# Refining a minibinder against an antibiotic biosynthesis monooxygenase

The binder covers a surface of three parts on its target, an antibiotic biosynthesis monooxygenase from Actinomycetes: an exposed strand edge, a helical stretch bearing charged and aromatic side chains, and a glycine-rich loop between them. The 63-residue minibinder meets this surface with a short strand and two helices.

Target sequence: MPYVHVAHTPGQSLADYRAVAAEAVGDDPPQGLLVSIAGDADGALHTVDVWDSQASADRFAAERLFPAFQKTGRGPGAEATYVVFETDQVSLDGGAR

Starting binder sequence: QRVRRLTGREYYRERFERVFERALRELARRPDGRSPDARRRLREAFERAFEAFEREFLGGRAR

The two are predicted to dock like this:
């Protein structure tokens, strides 16, 4: 079941996001990532990531994201908050996927 | 389906627990990895890793 991760990280920016993504992802998109959106708004970094399963998201975190946080020294921060849920209602361009 | 709203600490604690469970399953596939001592050492390592992560990125336990 698709897994949705919405993050709000005050005090972080797209530059921070890009530095971590360069380390964690580079030119090798993680398996199971369906959608990745990031933007600056209201003094905070906002992200929406959609995965084909929670297991895919957790695998990425363990194998790539957490090492990237440690290597770059850039991570969520004390005020980060998250909204997570599972859904089968994921459509792009009328559900071409 | 339920929408969950989580603090960073709650969110990453849960992710660390899931990562630990995955590592434990991988350890158990080894002949010497099924001992209670090996499992205890792995749990202790993960608790230390989460505490270090919490200090560096989540504002520490006092917050």
């Amino acid at each position: 079941m698709p897994y949705v991760h919405v993050a709000h990280t005050p005090g972080q920016s797209l530059a921070d996001y890009r530095a971590v993504a360069a380390e964690a992802v580079g030119d090798d998109p993680p398996q199971g990532l369906l959608v990745s959106i990031a933007g600056d708004a209201d003094g905070a970094l906002h992200t929406v990531d959609v995965w084909d399963s929670q297991a895919s998201a957790d695998r990425f975190a363990a194998e790539r994201l957490f090492p990237a946080f440690q290597k770059t020294g850039r991570g969520p921060g004390a005020e980060a908050t998250y909204v997570v849920f599972e859904t089968d209602q994921v459509s792009l361009d009328g559900g071409a996927r | 389906q339920r929408v969950r709203r989580l603090t960073g600490r709650e969110y990453y604690r849960e992710r660390f627990e899931r990562v630990f469970e995955r590592a434990l399953r991988e350890l158990a596939r080894r002949p010497d990895g099924r001992s209670p001592d090996a499992r205890r050492r792995l749990r202790e390592a993960f608790e230390r890793a989460f505490e270090a992560f919490e200090r560096e990125f989540l504002g520490g336990r006092a917050r």

Every statement about binding here rests on scoring predicted structures, and nothing is measured. Each variant is built on the running best, initially the starting design, and compared with it.

## The target's loop and the helix beside it

The first variant makes the replacement F53→W in the binder's second helix, and the modelled interaction gets weaker. F53 rests against target F69 and P76, whereas the tryptophan variant cannot be placed with confidence. The larger double ring may not fit there.

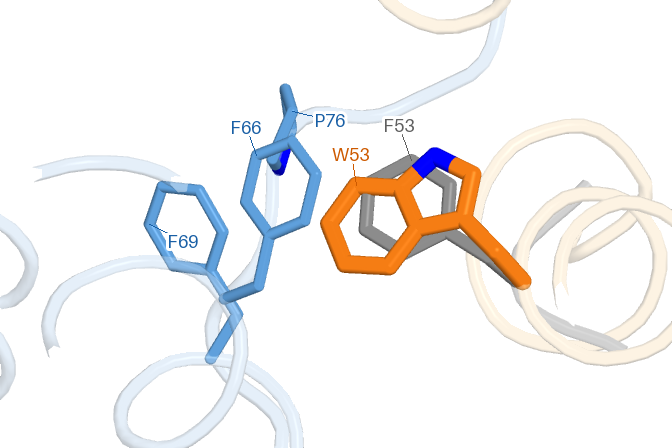
F53→W beside target F66, F69 and P76, with the old side chain in gray, the new one in orange and target residues in blue. These views use one predicted model apiece and draw its polar contacts as dashes; the discussion ignores those that don't recur across predictions.

Pairing L6→G in the binder's strand with F57→Y in its second helix decreases predicted affinity. L6 makes a backbone hydrogen bond to target Y82. Binder F57 lies across target F69 and the loop from G73 to P76, with its backbone bonded to G77. The variant has no reliable pose. Glycine may loosen the strand, or the added hydroxyl may suit the loop poorly, but the effects cannot be separated.

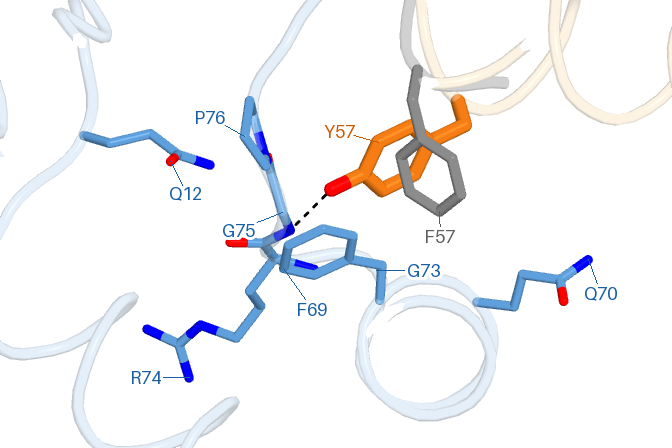
F57→Y with target Q12, F69, Q70 and the loop from G73 to P76.

With E56→R, also in the second helix, the binder is predicted to bind more tightly. The glutamate only grazes target G73, while the arginine hydrogen-bonds to target Q70, including its backbone. Binder F57 also gains contact with Q70, although contacts with target V83, A57 and Q54 are lost elsewhere. The gain may come from the new bonds or from exchanging a negative charge for a positive one. E56→R is carried forward.

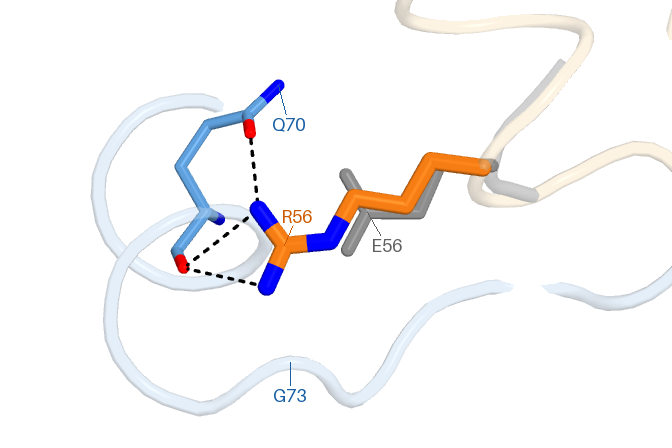
E56→R with target Q70 and G73.

Combining F16→W in the first helix with F57→L gives a variant far less likely to bind, by the model. In the running best, F16 touches target F66 and F57 spreads over the target's loop. No dependable arrangement emerges for the variant. Crowding at one position and lost surface at the other are both plausible causes.

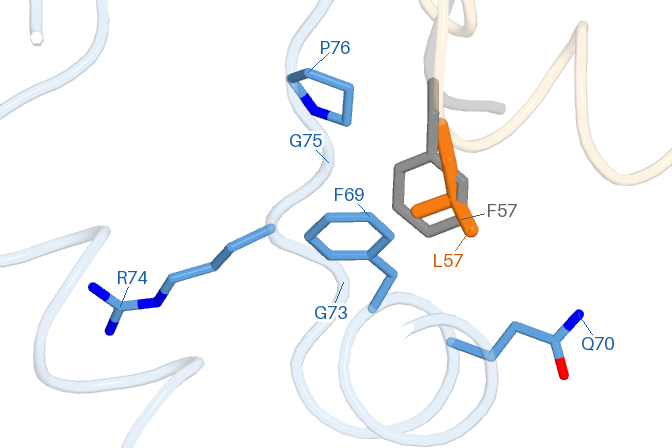
F57→L with target F69, Q70 and the loop from G73 to P76.

## The strand edge and the aromatic patch

R4→Y, in the binder's strand, is inferior by the score. The backbone hydrogen bond to target V84 survives, and the tyrosine adds contact with that valine. The contacts do not explain the decline, so an extra contact alone is a poor guide.

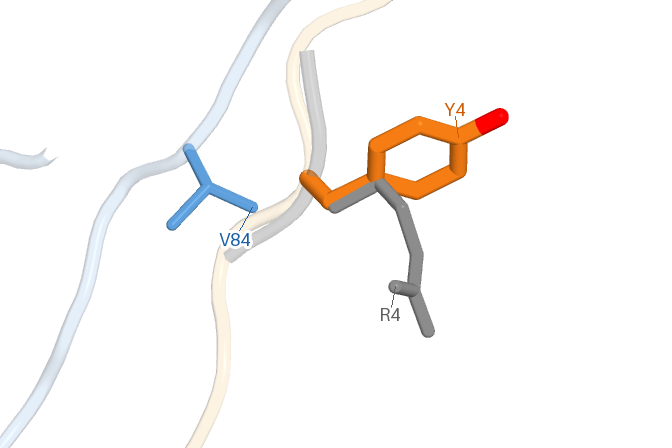
R4→Y with target V84.

When R2→L in the binder's opening loop accompanies Y12→K in its first helix, predicted affinity decreases sharply. R2 only brushes target V84 and F85, but Y12 nestles among target F66, F69, P76 and Y82 and hydrogen-bonds to the last. The variant's placement is uncertain. A charged lysine in this largely nonpolar patch is the likelier cause, though neither replacement is tested alone.

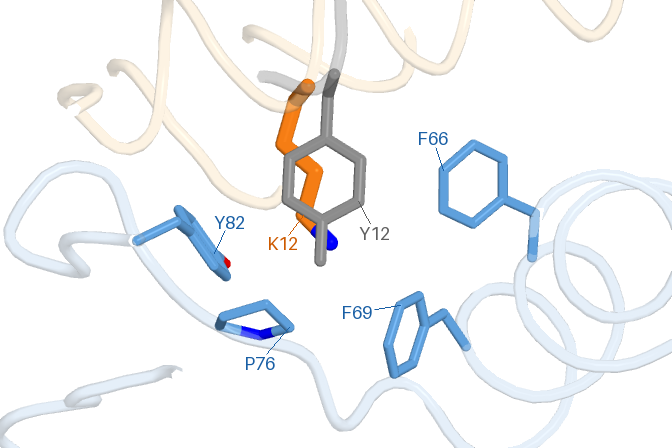
Y12→K with target F66, F69, P76 and Y82.

V3→M, in the opening loop, leaves predicted affinity about the same. Valine touches target F85, and the longer methionine reaches V83 as well. The extra reach brings no clear benefit, and the running best keeps valine.

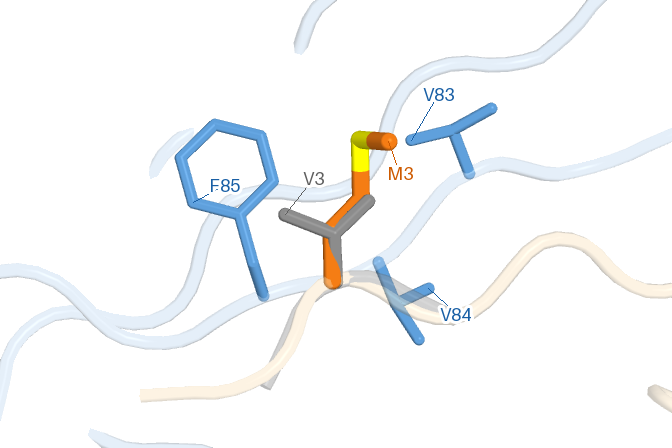
V3→M with target V83, V84 and F85.

A variant with both Y12→F and F16→L in the first helix is predicted to bind more weakly. F12 keeps the tyrosine's nonpolar neighbours but, lacking a hydroxyl, loses the hydrogen bond to target Y82. L16 still meets target F66, while binder R15 shifts from F66 toward target A57. Either the missing bond or the smaller side chain at position 16 could be responsible.

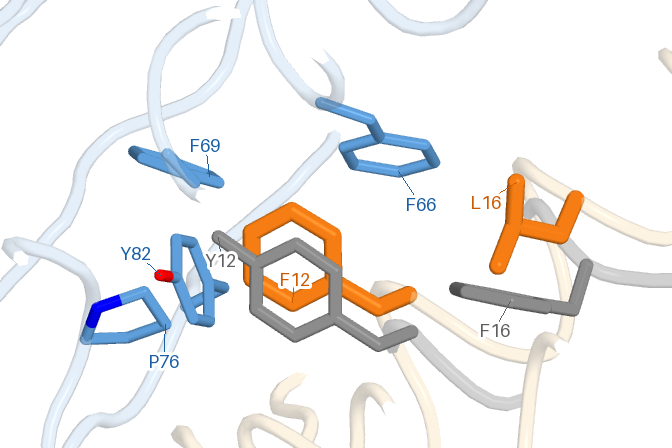
Y12→F and F16→L with target F66, F69, P76 and Y82.

The modelled interaction gets weaker with Y11→V in the same helix. Y11 hydrogen-bonds to target H5 and leans on H5 and Y82, whereas valine reaches only Y82. Binder Y12 also loses its hydrogen bond to that tyrosine, and contacts gained elsewhere do not compensate. Y11 may therefore both hold the histidine and help position its neighbour.

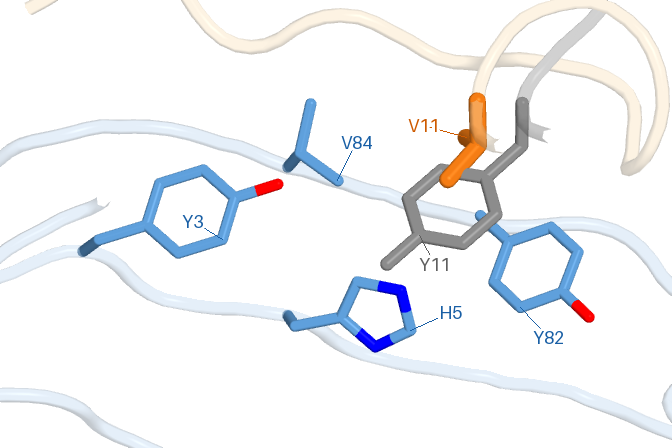
Y11→V with target Y3, H5, Y82 and V84.

## The helical face and its surroundings

F53→Y, in the second helix, is far inferior by the score. F53 lies against target F69 in the running best, and with tyrosine the binder finds no convincing position. A hydroxyl is costly to bury without a partner, which may be the trouble. Together with the tryptophan result, this suggests a site with little tolerance for added bulk or polarity.

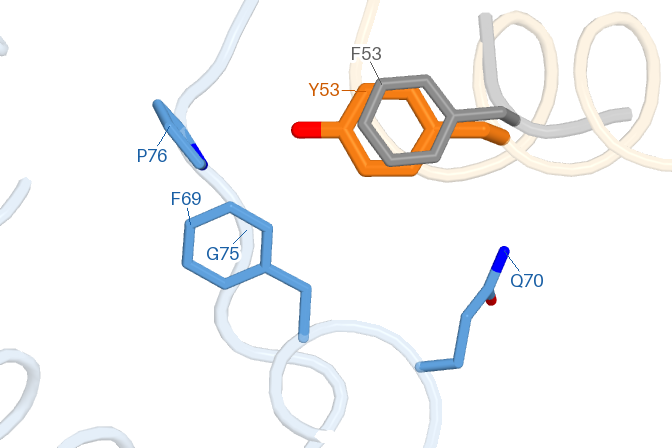
F53→Y with target F69, Q70, G75 and P76.

Making R18→K and R56→K together, one in each helix, leaves the modelled interaction essentially unchanged. K18 preserves the salt bridge to target D58, while K56 gives up the hydrogen bonds to target Q70 and hardly reaches it. Unless the replacements offset each other, charge may matter more at position 56 than those particular bonds. Both arginines stay.

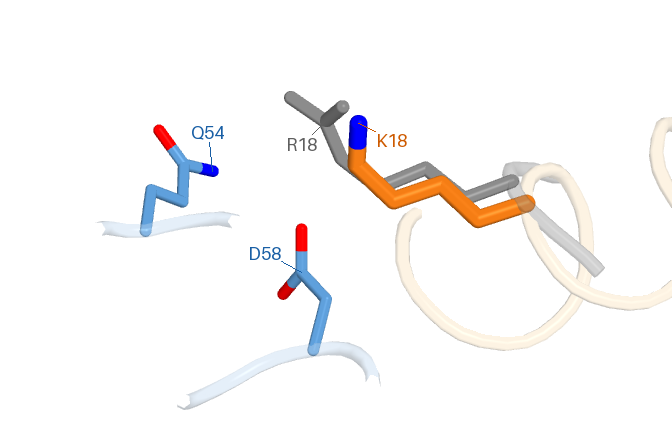
R18→K with target Q54 and D58.

With L6→E in its strand, the binder is predicted to bind much more weakly. L6 pairs with target Y82 through the backbone, and the glutamate variant yields no trustworthy pose. Glutamate could form the same backbone bond, so the side chain probably matters too. It favors strands less than leucine does and would bring a charge near target Y82 and V84.

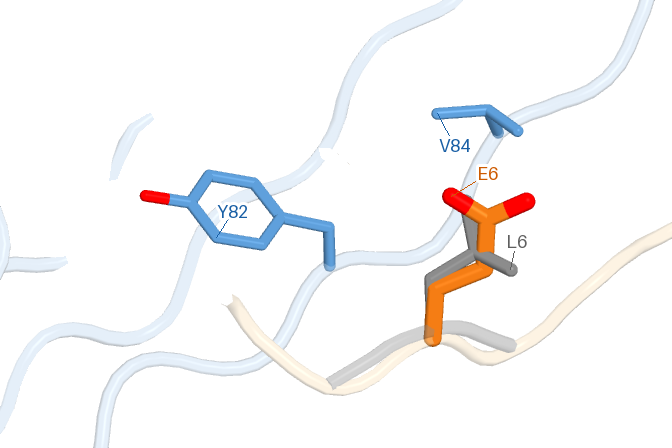
L6→E with target Y82 and V84.

F57→L, now tried alone, decreases predicted affinity. Leucine keeps the backbone bond to target G77 and still touches F69, Q70, G73 and G75, but no longer covers R74 and P76. Binder R56 also loses a hydrogen bond to target Q70. A new backbone bond from binder L58 to target A78 does not make up the difference, suggesting that the loop prefers a broad, flat ring.

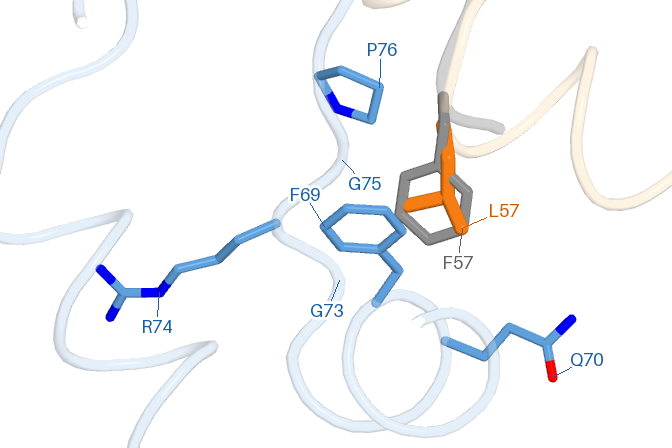
F57→L with target F69, Q70, G73, R74, G75 and P76.

## Along the binder's first helix

R22→W makes the design less likely to bind, by the model. In the running best, R22 has only a marginal contact with target E63, yet the tryptophan variant cannot be positioned reliably. So slight a contact does not account for the result.

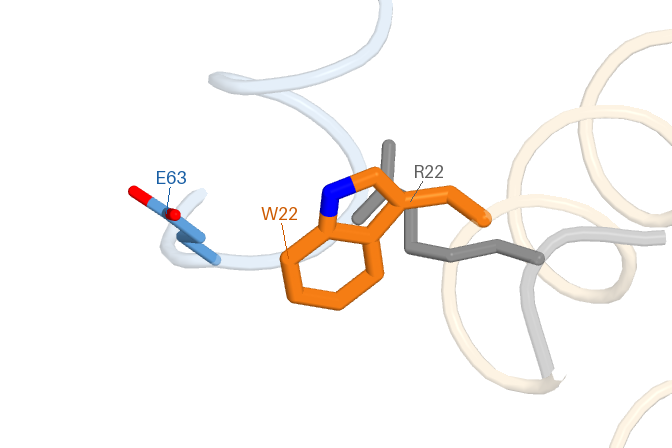
R22→W with target E63.

The variant carrying Q1→S at the binder's tip and V19→I in its first helix is superior by the score. Neither residue at position 1 makes lasting contact with the target. V19 scarcely reaches target A62, while isoleucine, one carbon larger, settles against it. Binder R15 and R18 gain contacts with target A61 and Q54 respectively, and binder Y12 loses target F69. Better filling beside A62 is a reasonable explanation, but no variant isolates it. Both replacements are carried forward.

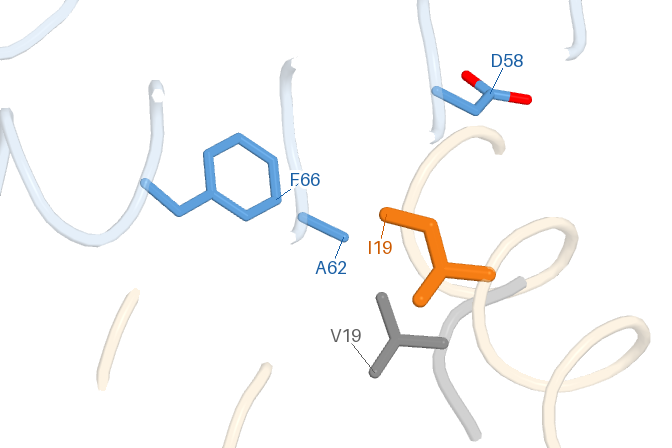
V19→I with target D58, A62 and F66.

With R15→Q, predicted affinity increases greatly. The arginine forms a salt bridge with target D58 and touches A61 and F66, while glutamine simply hydrogen-bonds to D58. These contacts alone do not explain so large a gain. Since binder R18 already pairs with D58, a shorter, neutral partner may relieve crowding of positive charge. R15→Q joins the running best.

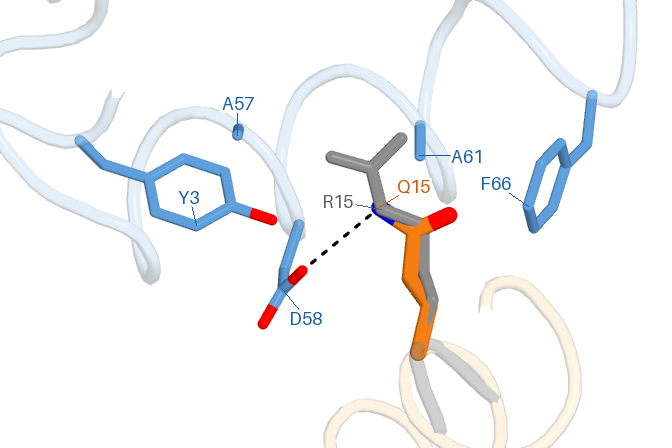
R15→Q with target Y3, A57, D58, A61 and F66.

G8→A, at the start of the helix, is predicted to bind about as tightly as the running best. The backbone hydrogen bond to target A80 persists, and the new methyl group touches that residue. Binder F53 gains target P76, while binder F57 loses target R74. There appears to be room for alanine but no net reward, so glycine stays.

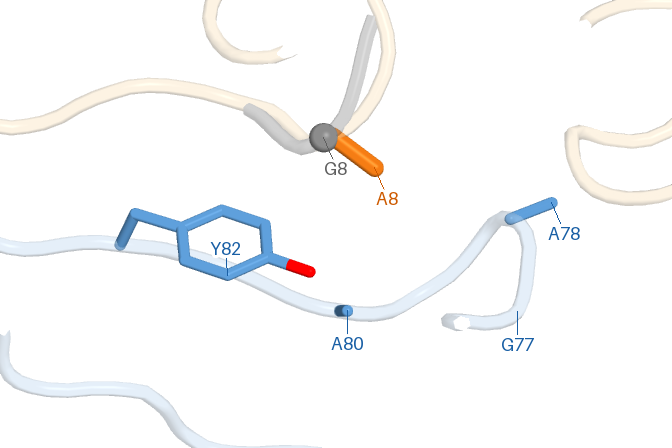
G8→A with target G77, A78, A80 and Y82.

## The whole interface

The best design overall carries Q1→S, R15→Q, V19→I and E56→R. It is predicted to bind far more tightly than the starting design, and its interface is modelled with confidence.

Final binder sequence: SRVRRLTGREYYREQFERIFERALRELARRPDGRSPDARRRLREAFERAFEAFERRFLGGRAR

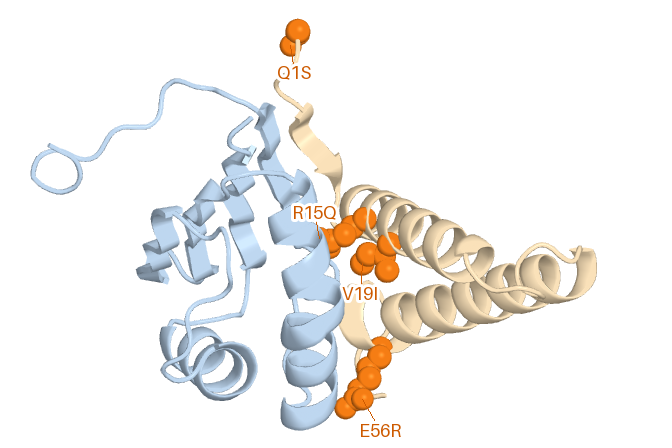
The final complex, with the target in pale blue, the binder in pale orange and side chains that differ from the start as orange spheres.

The predictions favor a binder whose backbone at positions 4, 6 and 8 pairs with target V84, Y82 and A80, next to a group of aromatic side chains. Tyrosines at binder positions 11 and 12 supply rings and hydrogen bonds for target H5 and Y82. Phenylalanines at 16, 53 and 57 cover target F66, F69 and the loop. Around them, the predictions favor neutral glutamine at 15 and a positive residue at 18 facing target D58, and a positive residue at 56 near target Q70. Isoleucine at 19 probably suits target A62, though it is tested only alongside serine at 1.

The predictions argue against enlarging the ring at binder position 53 or adding a hydroxyl to it, shrinking 11 or 57 to an aliphatic side chain, and placing glutamate at 6 or, probably, lysine at 12. They also disfavor exchanging the arginines at 4 and 22 for large aromatics, even though those positions show little side-chain contact with the target.